# Mutating an antibody against Slackia Cas2

The target is the CRISPR-associated endonuclease Cas2 from Slackia: MGGALRCYLVCYDIADEKRLRKVHRIIKGYGIPWQYSFFFCRISRMDILQMKADLREAINGRDDQILVLDMGESLDDAVDSVDVLGRPLNKPDVDLVII

The starting antibody Fv, numbered sequentially along each chain: VH: EVQLVESGGGLVQPGRSLRLSCAASGFTFSDYFMHWVRQAPGKGLEWVSGINVKSFYTDYADSVKGRFTISRDNAKNSLYLQMNSLRAEDTALYYCAKRDIGEGLEKDGLDYWGQGTLVTVSS VL: DIQMTQSPSSLSASVGDRVTITCRASQSIYKELNWFQHKPGKAPKLLIYGASSLQSGVPSRFSGSGSGTDFTLTISSLQPEDFATYYCQQGFIGLIITFGQGTKLEIK

Every structure here, and every gain, loss or tie, is a computed estimate rather than a measurement.

## Round 1: heavy-chain p.Gly102Thr / light-chain p.Phe92Gln

This pair is predicted to bind more weakly than the parent, which is the starting design for now. In the parent, the backbone of Gly102 in CDR-H3 hydrogen-bonds to target His24, while Phe92 in CDR-L3 has no lasting target contact. Threonine may restrict a loop that needs glycine's flexibility, but the variant has no reliable pose, and either mutation could be responsible.

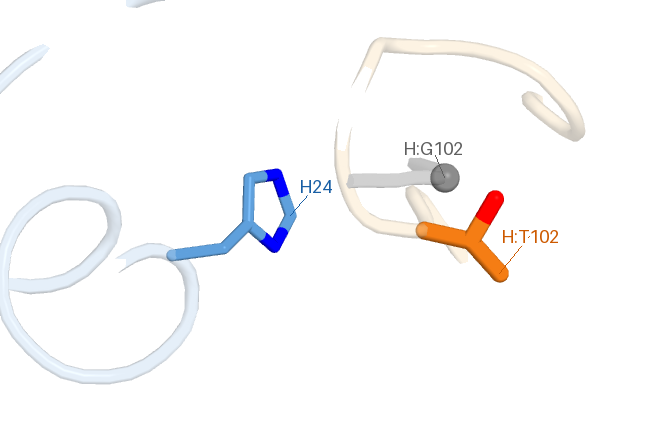
Heavy-chain p.Gly102Thr beside target His24, with the old side chain gray, the new one orange and target residues blue. These views use one predicted model apiece and draw its polar contacts as dashes; the discussion ignores those that don't recur across predictions.

## Round 2: light-chain p.Gln27His

Histidine here comes out far behind in the prediction. Gln27 in CDR-L1 rests against target Pro88. A rigid ring may fit there less well than a flexible chain, though the variant's placement is too uncertain to tell.

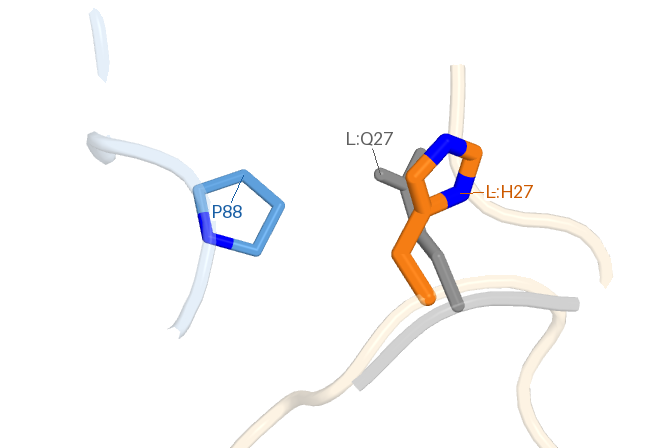
Light-chain p.Gln27His near target Pro88, with the variant overlaid on the parent's pose.

## Round 3: light-chain p.Phe92Asn

This mutation is predicted to be very harmful. Phe92 has no stable contact to lose and the variant cannot be placed reliably, so contacts offer no explanation. The aromatic ring may help hold CDR-L3 in shape.

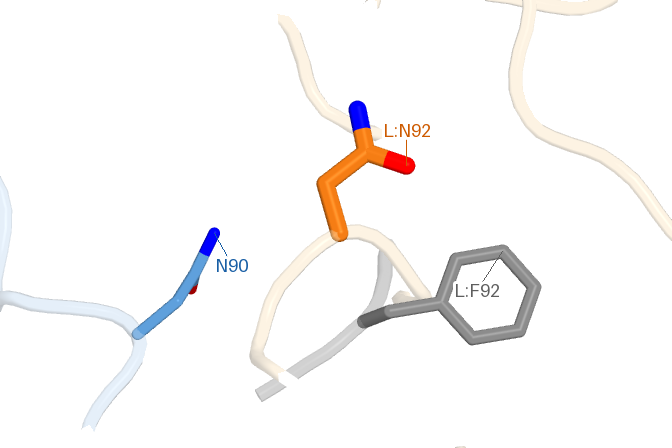
Light-chain p.Phe92Asn near target Asn90, overlaid on the parent's pose.

## Round 4: heavy-chain p.Lys54Gly / light-chain p.Ile29Val

The variant is expected to be a much weaker binder. Lys54 in CDR-H2 lies against target Gly29 and Tyr30, and Ile29 in CDR-L1 only grazes target Arg87. Both mutations trim side chains, glycine drastically, but no trustworthy pose emerges and their effects cannot be separated.

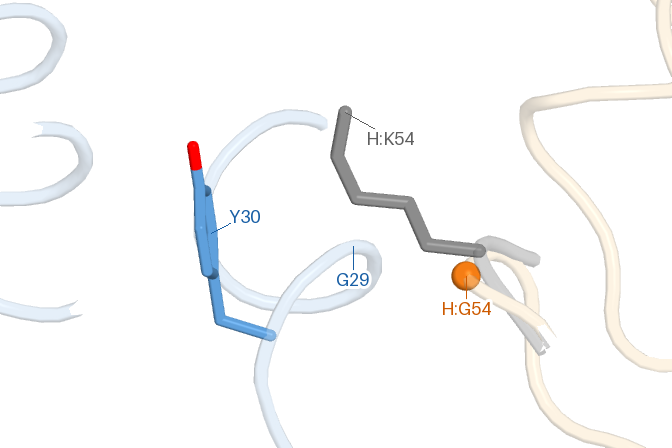
Heavy-chain p.Lys54Gly beside target Gly29 and Tyr30, overlaid on the parent's pose.

## Round 5: heavy-chain p.Lys54Gln / light-chain p.Glu32Phe

Together these are predicted to bind far more weakly. Glutamine keeps much of Lys54's length but drops its charge, and phenylalanine cannot form the salt bridge that Glu32 in CDR-L1 makes with target Arg87. Either change might matter, and the pose is uncertain.

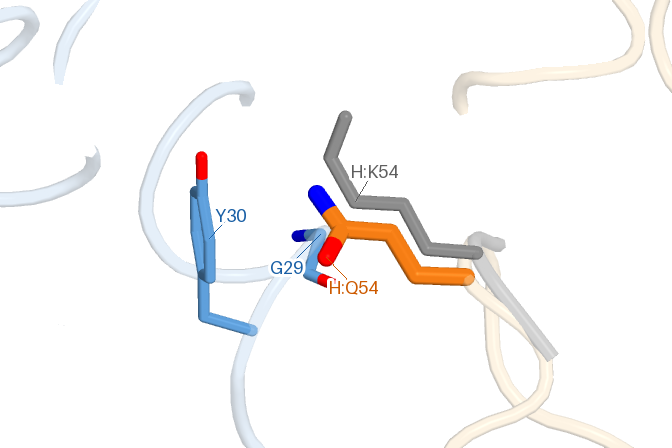
Heavy-chain p.Lys54Gln beside target Gly29 and Tyr30, overlaid on the parent's pose.

## Round 6: heavy-chain p.Tyr57Val

Valine is predicted to be harmful. Tyr57 in CDR-H2 touches target Tyr30, Gly31, Ile32, Cys41, Arg42 and Val94, and hydrogen-bonds to the backbone of Tyr30 and Arg42. The variant has no dependable pose, but valine is probably too small to cover so broad a patch.

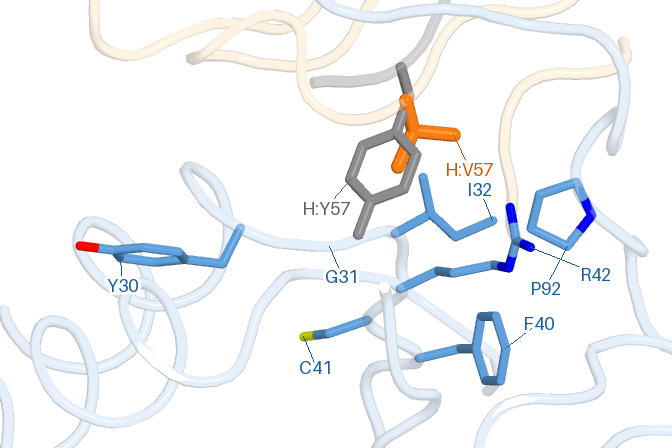
Heavy-chain p.Tyr57Val among target residues including Tyr30, Ile32, Phe40 and Arg42.

## Round 7: heavy-chain p.Val53Leu / p.Asp59Thr

This CDR-H2 pair comes out behind in the prediction. Val53 sits against target Gly29, where leucine could be too bulky. Asp59 lies close to target Asp93, so threonine should remove a repulsion between like charges. With no reliable pose, any benefit from that stays hidden.

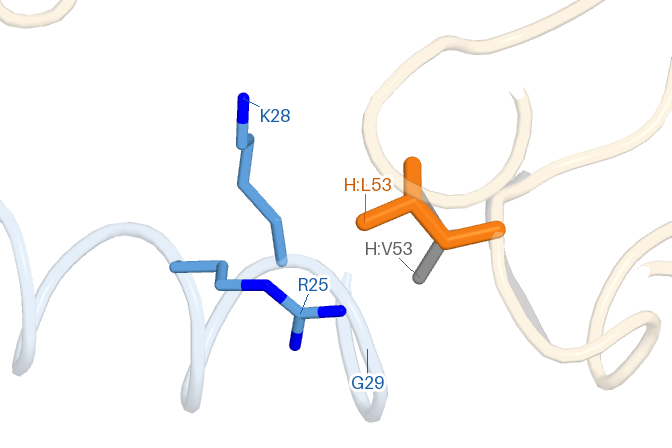
Heavy-chain p.Val53Leu near target Arg25, Lys28 and Gly29.

## Round 8: heavy-chain p.Tyr57Phe / light-chain p.Ile93Ser

This variant is predicted to bind more tightly and becomes the parent. Without the hydroxyl, Phe57 gives up tyrosine's hydrogen bonds and its contact with target Tyr30, but keeps the rest of the patch and adds target Phe40. In CDR-L3, Ile93 merely leaned on target Asn90, whereas Ser93 hydrogen-bonds to its backbone.

Neighboring light-chain Gly94 gains a backbone-to-backbone hydrogen bond with target Pro33, while heavy-chain Phe56, Ile101 and Leu105 lose contact with target Gly29, Lys28 and Pro33, respectively. A better-seated ring and a closer CDR-L3 are both plausible causes.

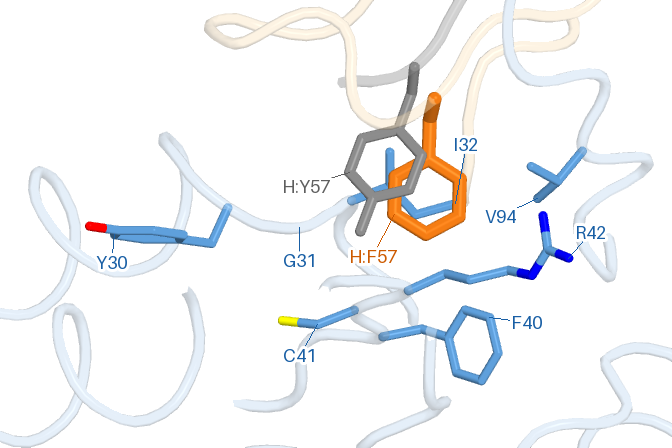
Heavy-chain p.Tyr57Phe among target residues including Gly31, Ile32, Phe40, Cys41 and Arg42.

## Round 9: heavy-chain p.Phe56Leu

Leucine is predicted to be helpful and is carried forward. Phe56 in CDR-H2 touched target Tyr30, Ile43 and Asp47. Leu56 keeps Tyr30, trades the others for target Leu5, and hydrogen-bonds through its backbone to target Arg42. A smaller side chain that is still hydrophobic may let the loop settle closer.

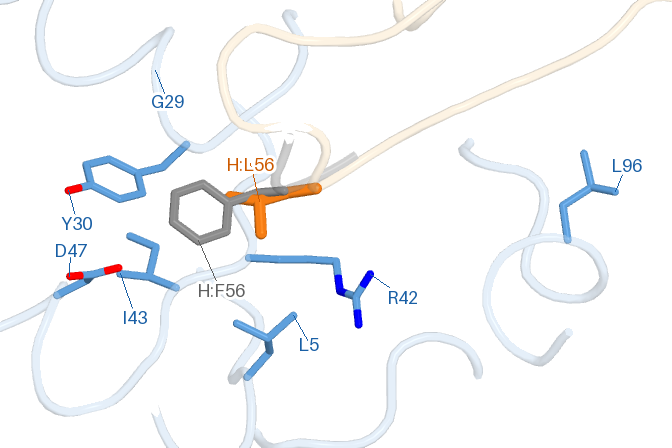
Heavy-chain p.Phe56Leu among target residues including Leu5, Tyr30, Arg42, Ile43 and Asp47.

## Round 10: light-chain p.Glu32Asp

The mutation is predicted to be harmless but no better, so the parent stays. Shorter by one carbon, Asp32 loses the salt bridge to target Arg87, and heavy-chain Leu105 loses contact with target Tyr36. That bridge apparently contributes little, at least while the negative charge remains.

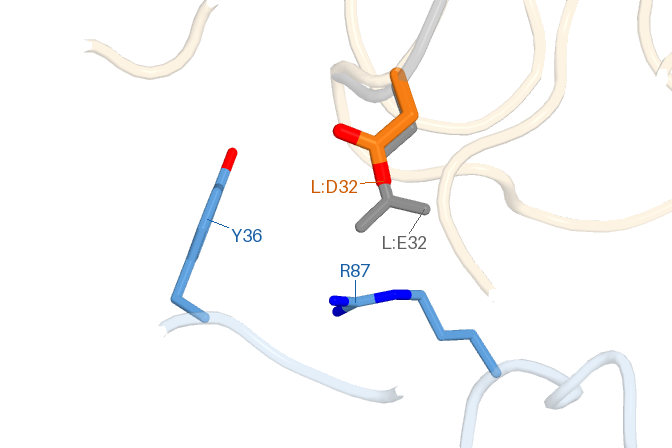
Light-chain p.Glu32Asp near target Tyr36 and Arg87.

## Round 11: heavy-chain p.Leu56Thr

With threonine, the antibody is expected to be a weaker binder. Thr56 only brushes target Tyr30, Arg42, Ile43 and Val94, losing leucine's Leu5 contact and backbone hydrogen bond. Heavy-chain Asp31 lets go of target Arg25 and Lys28, and heavy-chain Asn52 swaps its hydrogen bond to target Gly31 for contact with Ile32. Threonine seems too short and polar to anchor the loop.

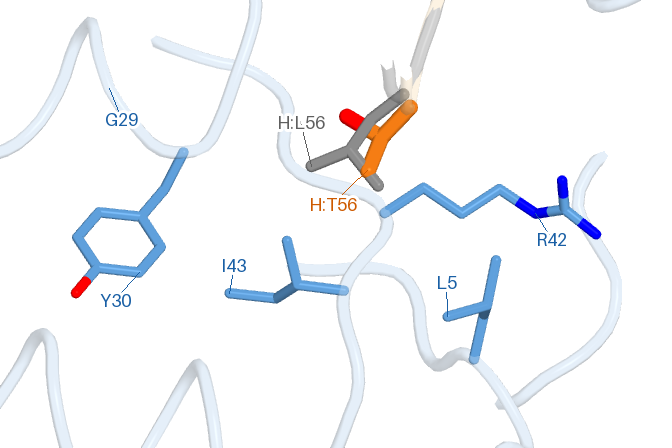
Heavy-chain p.Leu56Thr near target Leu5, Tyr30, Arg42 and Ile43.

## Round 12: heavy-chain p.Leu56Trp / p.Phe57Arg

The pair lands far behind in the prediction, with no credible pose. Tryptophan adds bulk where leucine already outdid phenylalanine. Arginine puts a positive charge into Phe57's largely nonpolar site, next to target Arg42. Either could disrupt the fit.

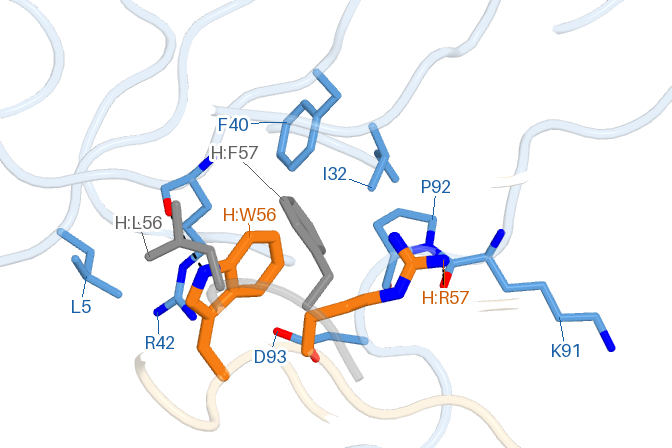
Heavy-chain p.Leu56Trp / p.Phe57Arg among target residues including Leu5, Ile32, Phe40 and Arg42.

## Round 13: heavy-chain p.Gly102Gln / light-chain p.Phe92Ser

These mutations are predicted to be very harmful together. Gly102's light touch on target His24 disappears, and Ser92 grazes target Asn90 where Phe92 grazed Pro33.

Larger shifts occur elsewhere in the heavy chain. Leu56, Phe57 and Ile101 lose target Leu5, Pro92 and Pro33, respectively, while Phe33 and Val53 reach target Lys28 and Glu103 hydrogen-bonds to target Tyr12. The mutated positions may matter mainly for loop shape.

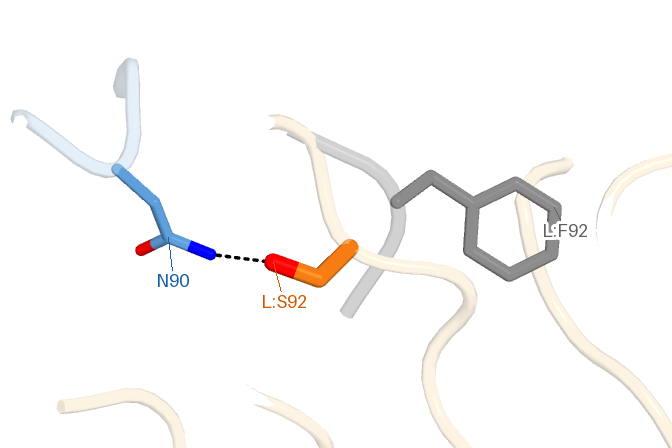
Light-chain p.Phe92Ser near target Asn90.

## Round 14: heavy-chain p.Phe57Tyr / light-chain p.Ser93Asn

This combination is predicted to bind more weakly. Tyr57 regains its hydrogen bonds to the backbone of target Tyr30 and Arg42 but no longer nestles against Phe40, Cys41 or Pro92. Asn93 still touches target Asn90, without serine's hydrogen bonds or its contact with target Trp34.

Heavy-chain Ile101 and Leu105 recover their earlier contacts, but Asp31 loses a salt bridge to target Arg25, Asn52 its bond to Gly31, and Leu56 its hold on Leu5. This supports the round 8 pairing without showing which half matters more.

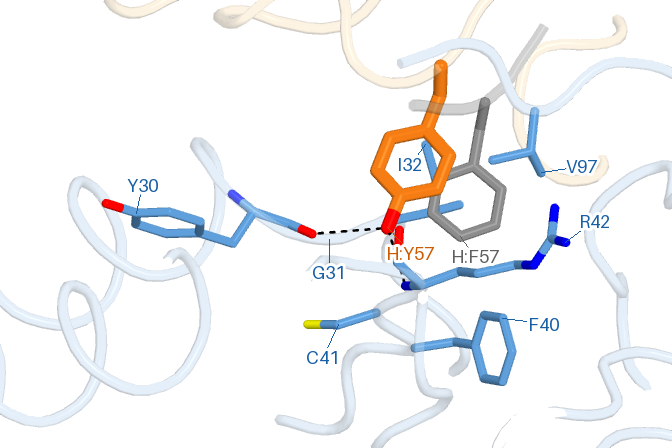
Heavy-chain p.Phe57Tyr among target residues including Tyr30, Ile32, Phe40 and Arg42.

## Round 15: light-chain p.Phe92Asn / p.Leu95Ile

A much weaker binder is expected from this CDR-L3 pair. Local contacts hardly change: Asn92 still skims target Pro33, and Ile95 meets target Ile32 as leucine did. Light-chain Ser93 trades side-chain contact with target Trp34 for a hydrogen bond to its backbone, while heavy-chain Asn52 and Leu56 again lose target Gly31 and Leu5. Given round 3, Asn92 is the likelier cause.

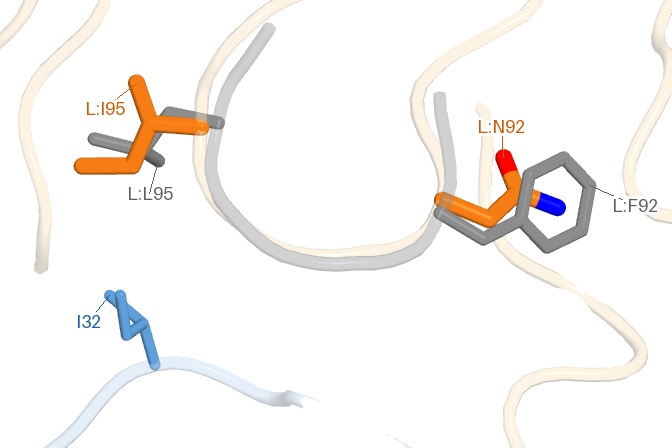
Light-chain p.Phe92Asn / p.Leu95Ile with target Ile32.

## Round 16: heavy-chain p.Lys54Asn

Asparagine is predicted to bind far more weakly. Where Lys54 lay against target Gly29 and Tyr30, Asn54 makes only glancing contact with them and Ile43. Heavy-chain Asp31 loses packing with target Arg25, Leu56 loses Tyr30, and Asn52 trades its Gly31 bond for contact with Ile32. Light-chain Ser93 gains a bond to the backbone of target Trp34.

This isolates position 54. Together with the glycine and glutamine variants, it suggests that lysine's reach, its charge or both are needed.

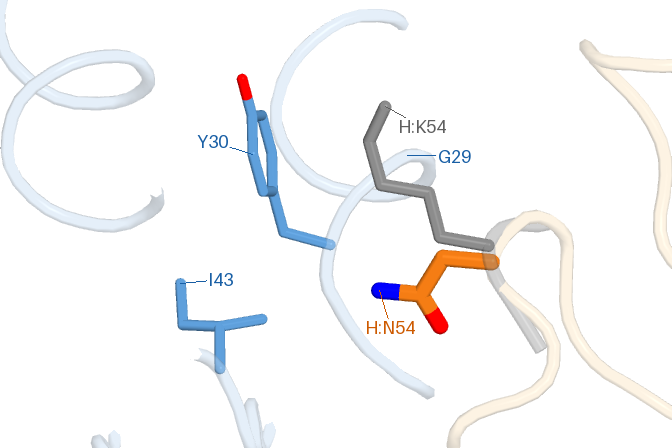
Heavy-chain p.Lys54Asn near target Gly29, Tyr30 and Ile43.

## Round 17: heavy-chain p.Phe33Arg / light-chain p.Ser93Gly

The prediction puts this variant far behind. Phe33 in CDR-H1 covers target Ile32 and Pro33, a nonpolar surface that probably suits arginine poorly. Glycine removes the serine side chain that touches target Trp34 and bonds to Asn90. The pose is unreliable, and neither mutation can be singled out.

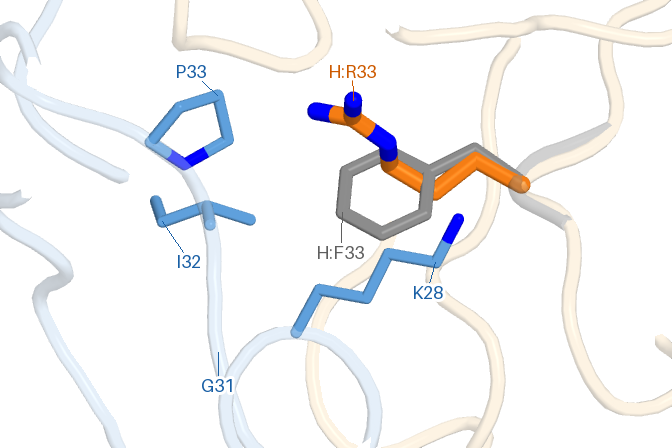
Heavy-chain p.Phe33Arg near target Lys28, Gly31, Ile32 and Pro33, overlaid on the parent's pose.

## Round 18: heavy-chain p.Asp108Asn / light-chain p.Gln27Lys

This pair comes out ahead in the prediction and is kept. Position 108 in CDR-H3 has no persistent target contact before or after, and Lys27 rests on target Pro88 as glutamine did. Heavy-chain Phe33 gains target Lys28, while Asp31 loses its salt bridge to target Arg25 and Ile101 its packing against His24. These contacts do not explain the gain, though both mutations make the antibody more positive.

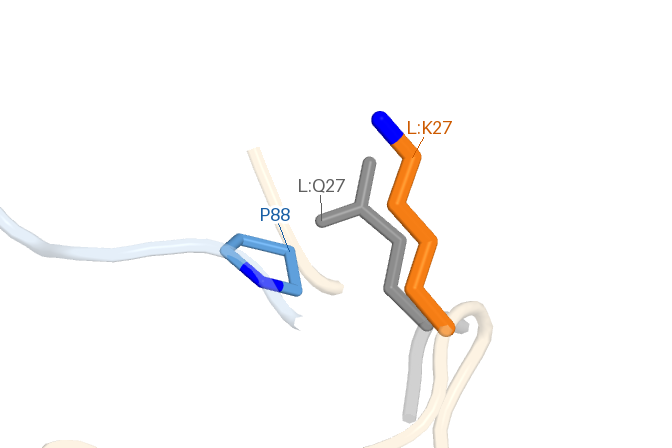
Light-chain p.Gln27Lys beside target Pro88.

## The final design

The best design combines heavy-chain p.Phe56Leu / p.Tyr57Phe / p.Asp108Asn with light-chain p.Gln27Lys / p.Ile93Ser. It is predicted to bind far more tightly than the start, with a confidently modelled interface.

Its sequence: VH: EVQLVESGGGLVQPGRSLRLSCAASGFTFSDYFMHWVRQAPGKGLEWVSGINVKSLFTDYADSVKGRFTISRDNAKNSLYLQMNSLRAEDTALYYCAKRDIGEGLEKNGLDYWGQGTLVTVSS VL: DIQMTQSPSSLSASVGDRVTITCRASKSIYKELNWFQHKPGKAPKLLIYGASSLQSGVPSRFSGSGSGTDFTLTISSLQPEDFATYYCQQGFSGLIITFGQGTKLEIK

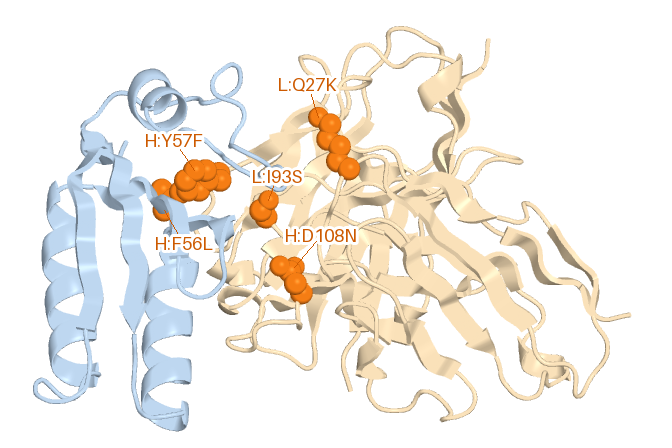
The final complex, with the target pale blue, the antibody pale orange and side chains that differ from the start as orange spheres.

## What this target wants

The predictions favor a close fit of CDR-H2 around target residues 29–33 and 40–42. In the heavy chain, that means a long, positive lysine at 54, a medium-sized hydrophobe such as leucine at 56, and an aromatic ring at 57. Heavy-chain Phe33 adds cover over target Ile32 and Pro33, while CDR-H3 backbone bonds and Glu103 engage the helix around target His24.

In the light chain, they favor a small hydrogen-bonding serine at 93, tested alongside heavy-chain Phe57, to meet target Trp34 and Asn90. Phe92 is worth keeping despite its scant contact. Flexible glutamine or lysine suits position 27 beside target Pro88, and either acidic residue serves at 32.

The clearest things to avoid are asparagine at heavy-chain 54 or light-chain 92, threonine at heavy-chain 56, valine at heavy-chain 57 and histidine at light-chain 27. Replacing heavy-chain Gly102, or putting arginine at heavy-chain 33 or 57, also looks unfavorable in the predictions, though those mutations were only tried in pairs.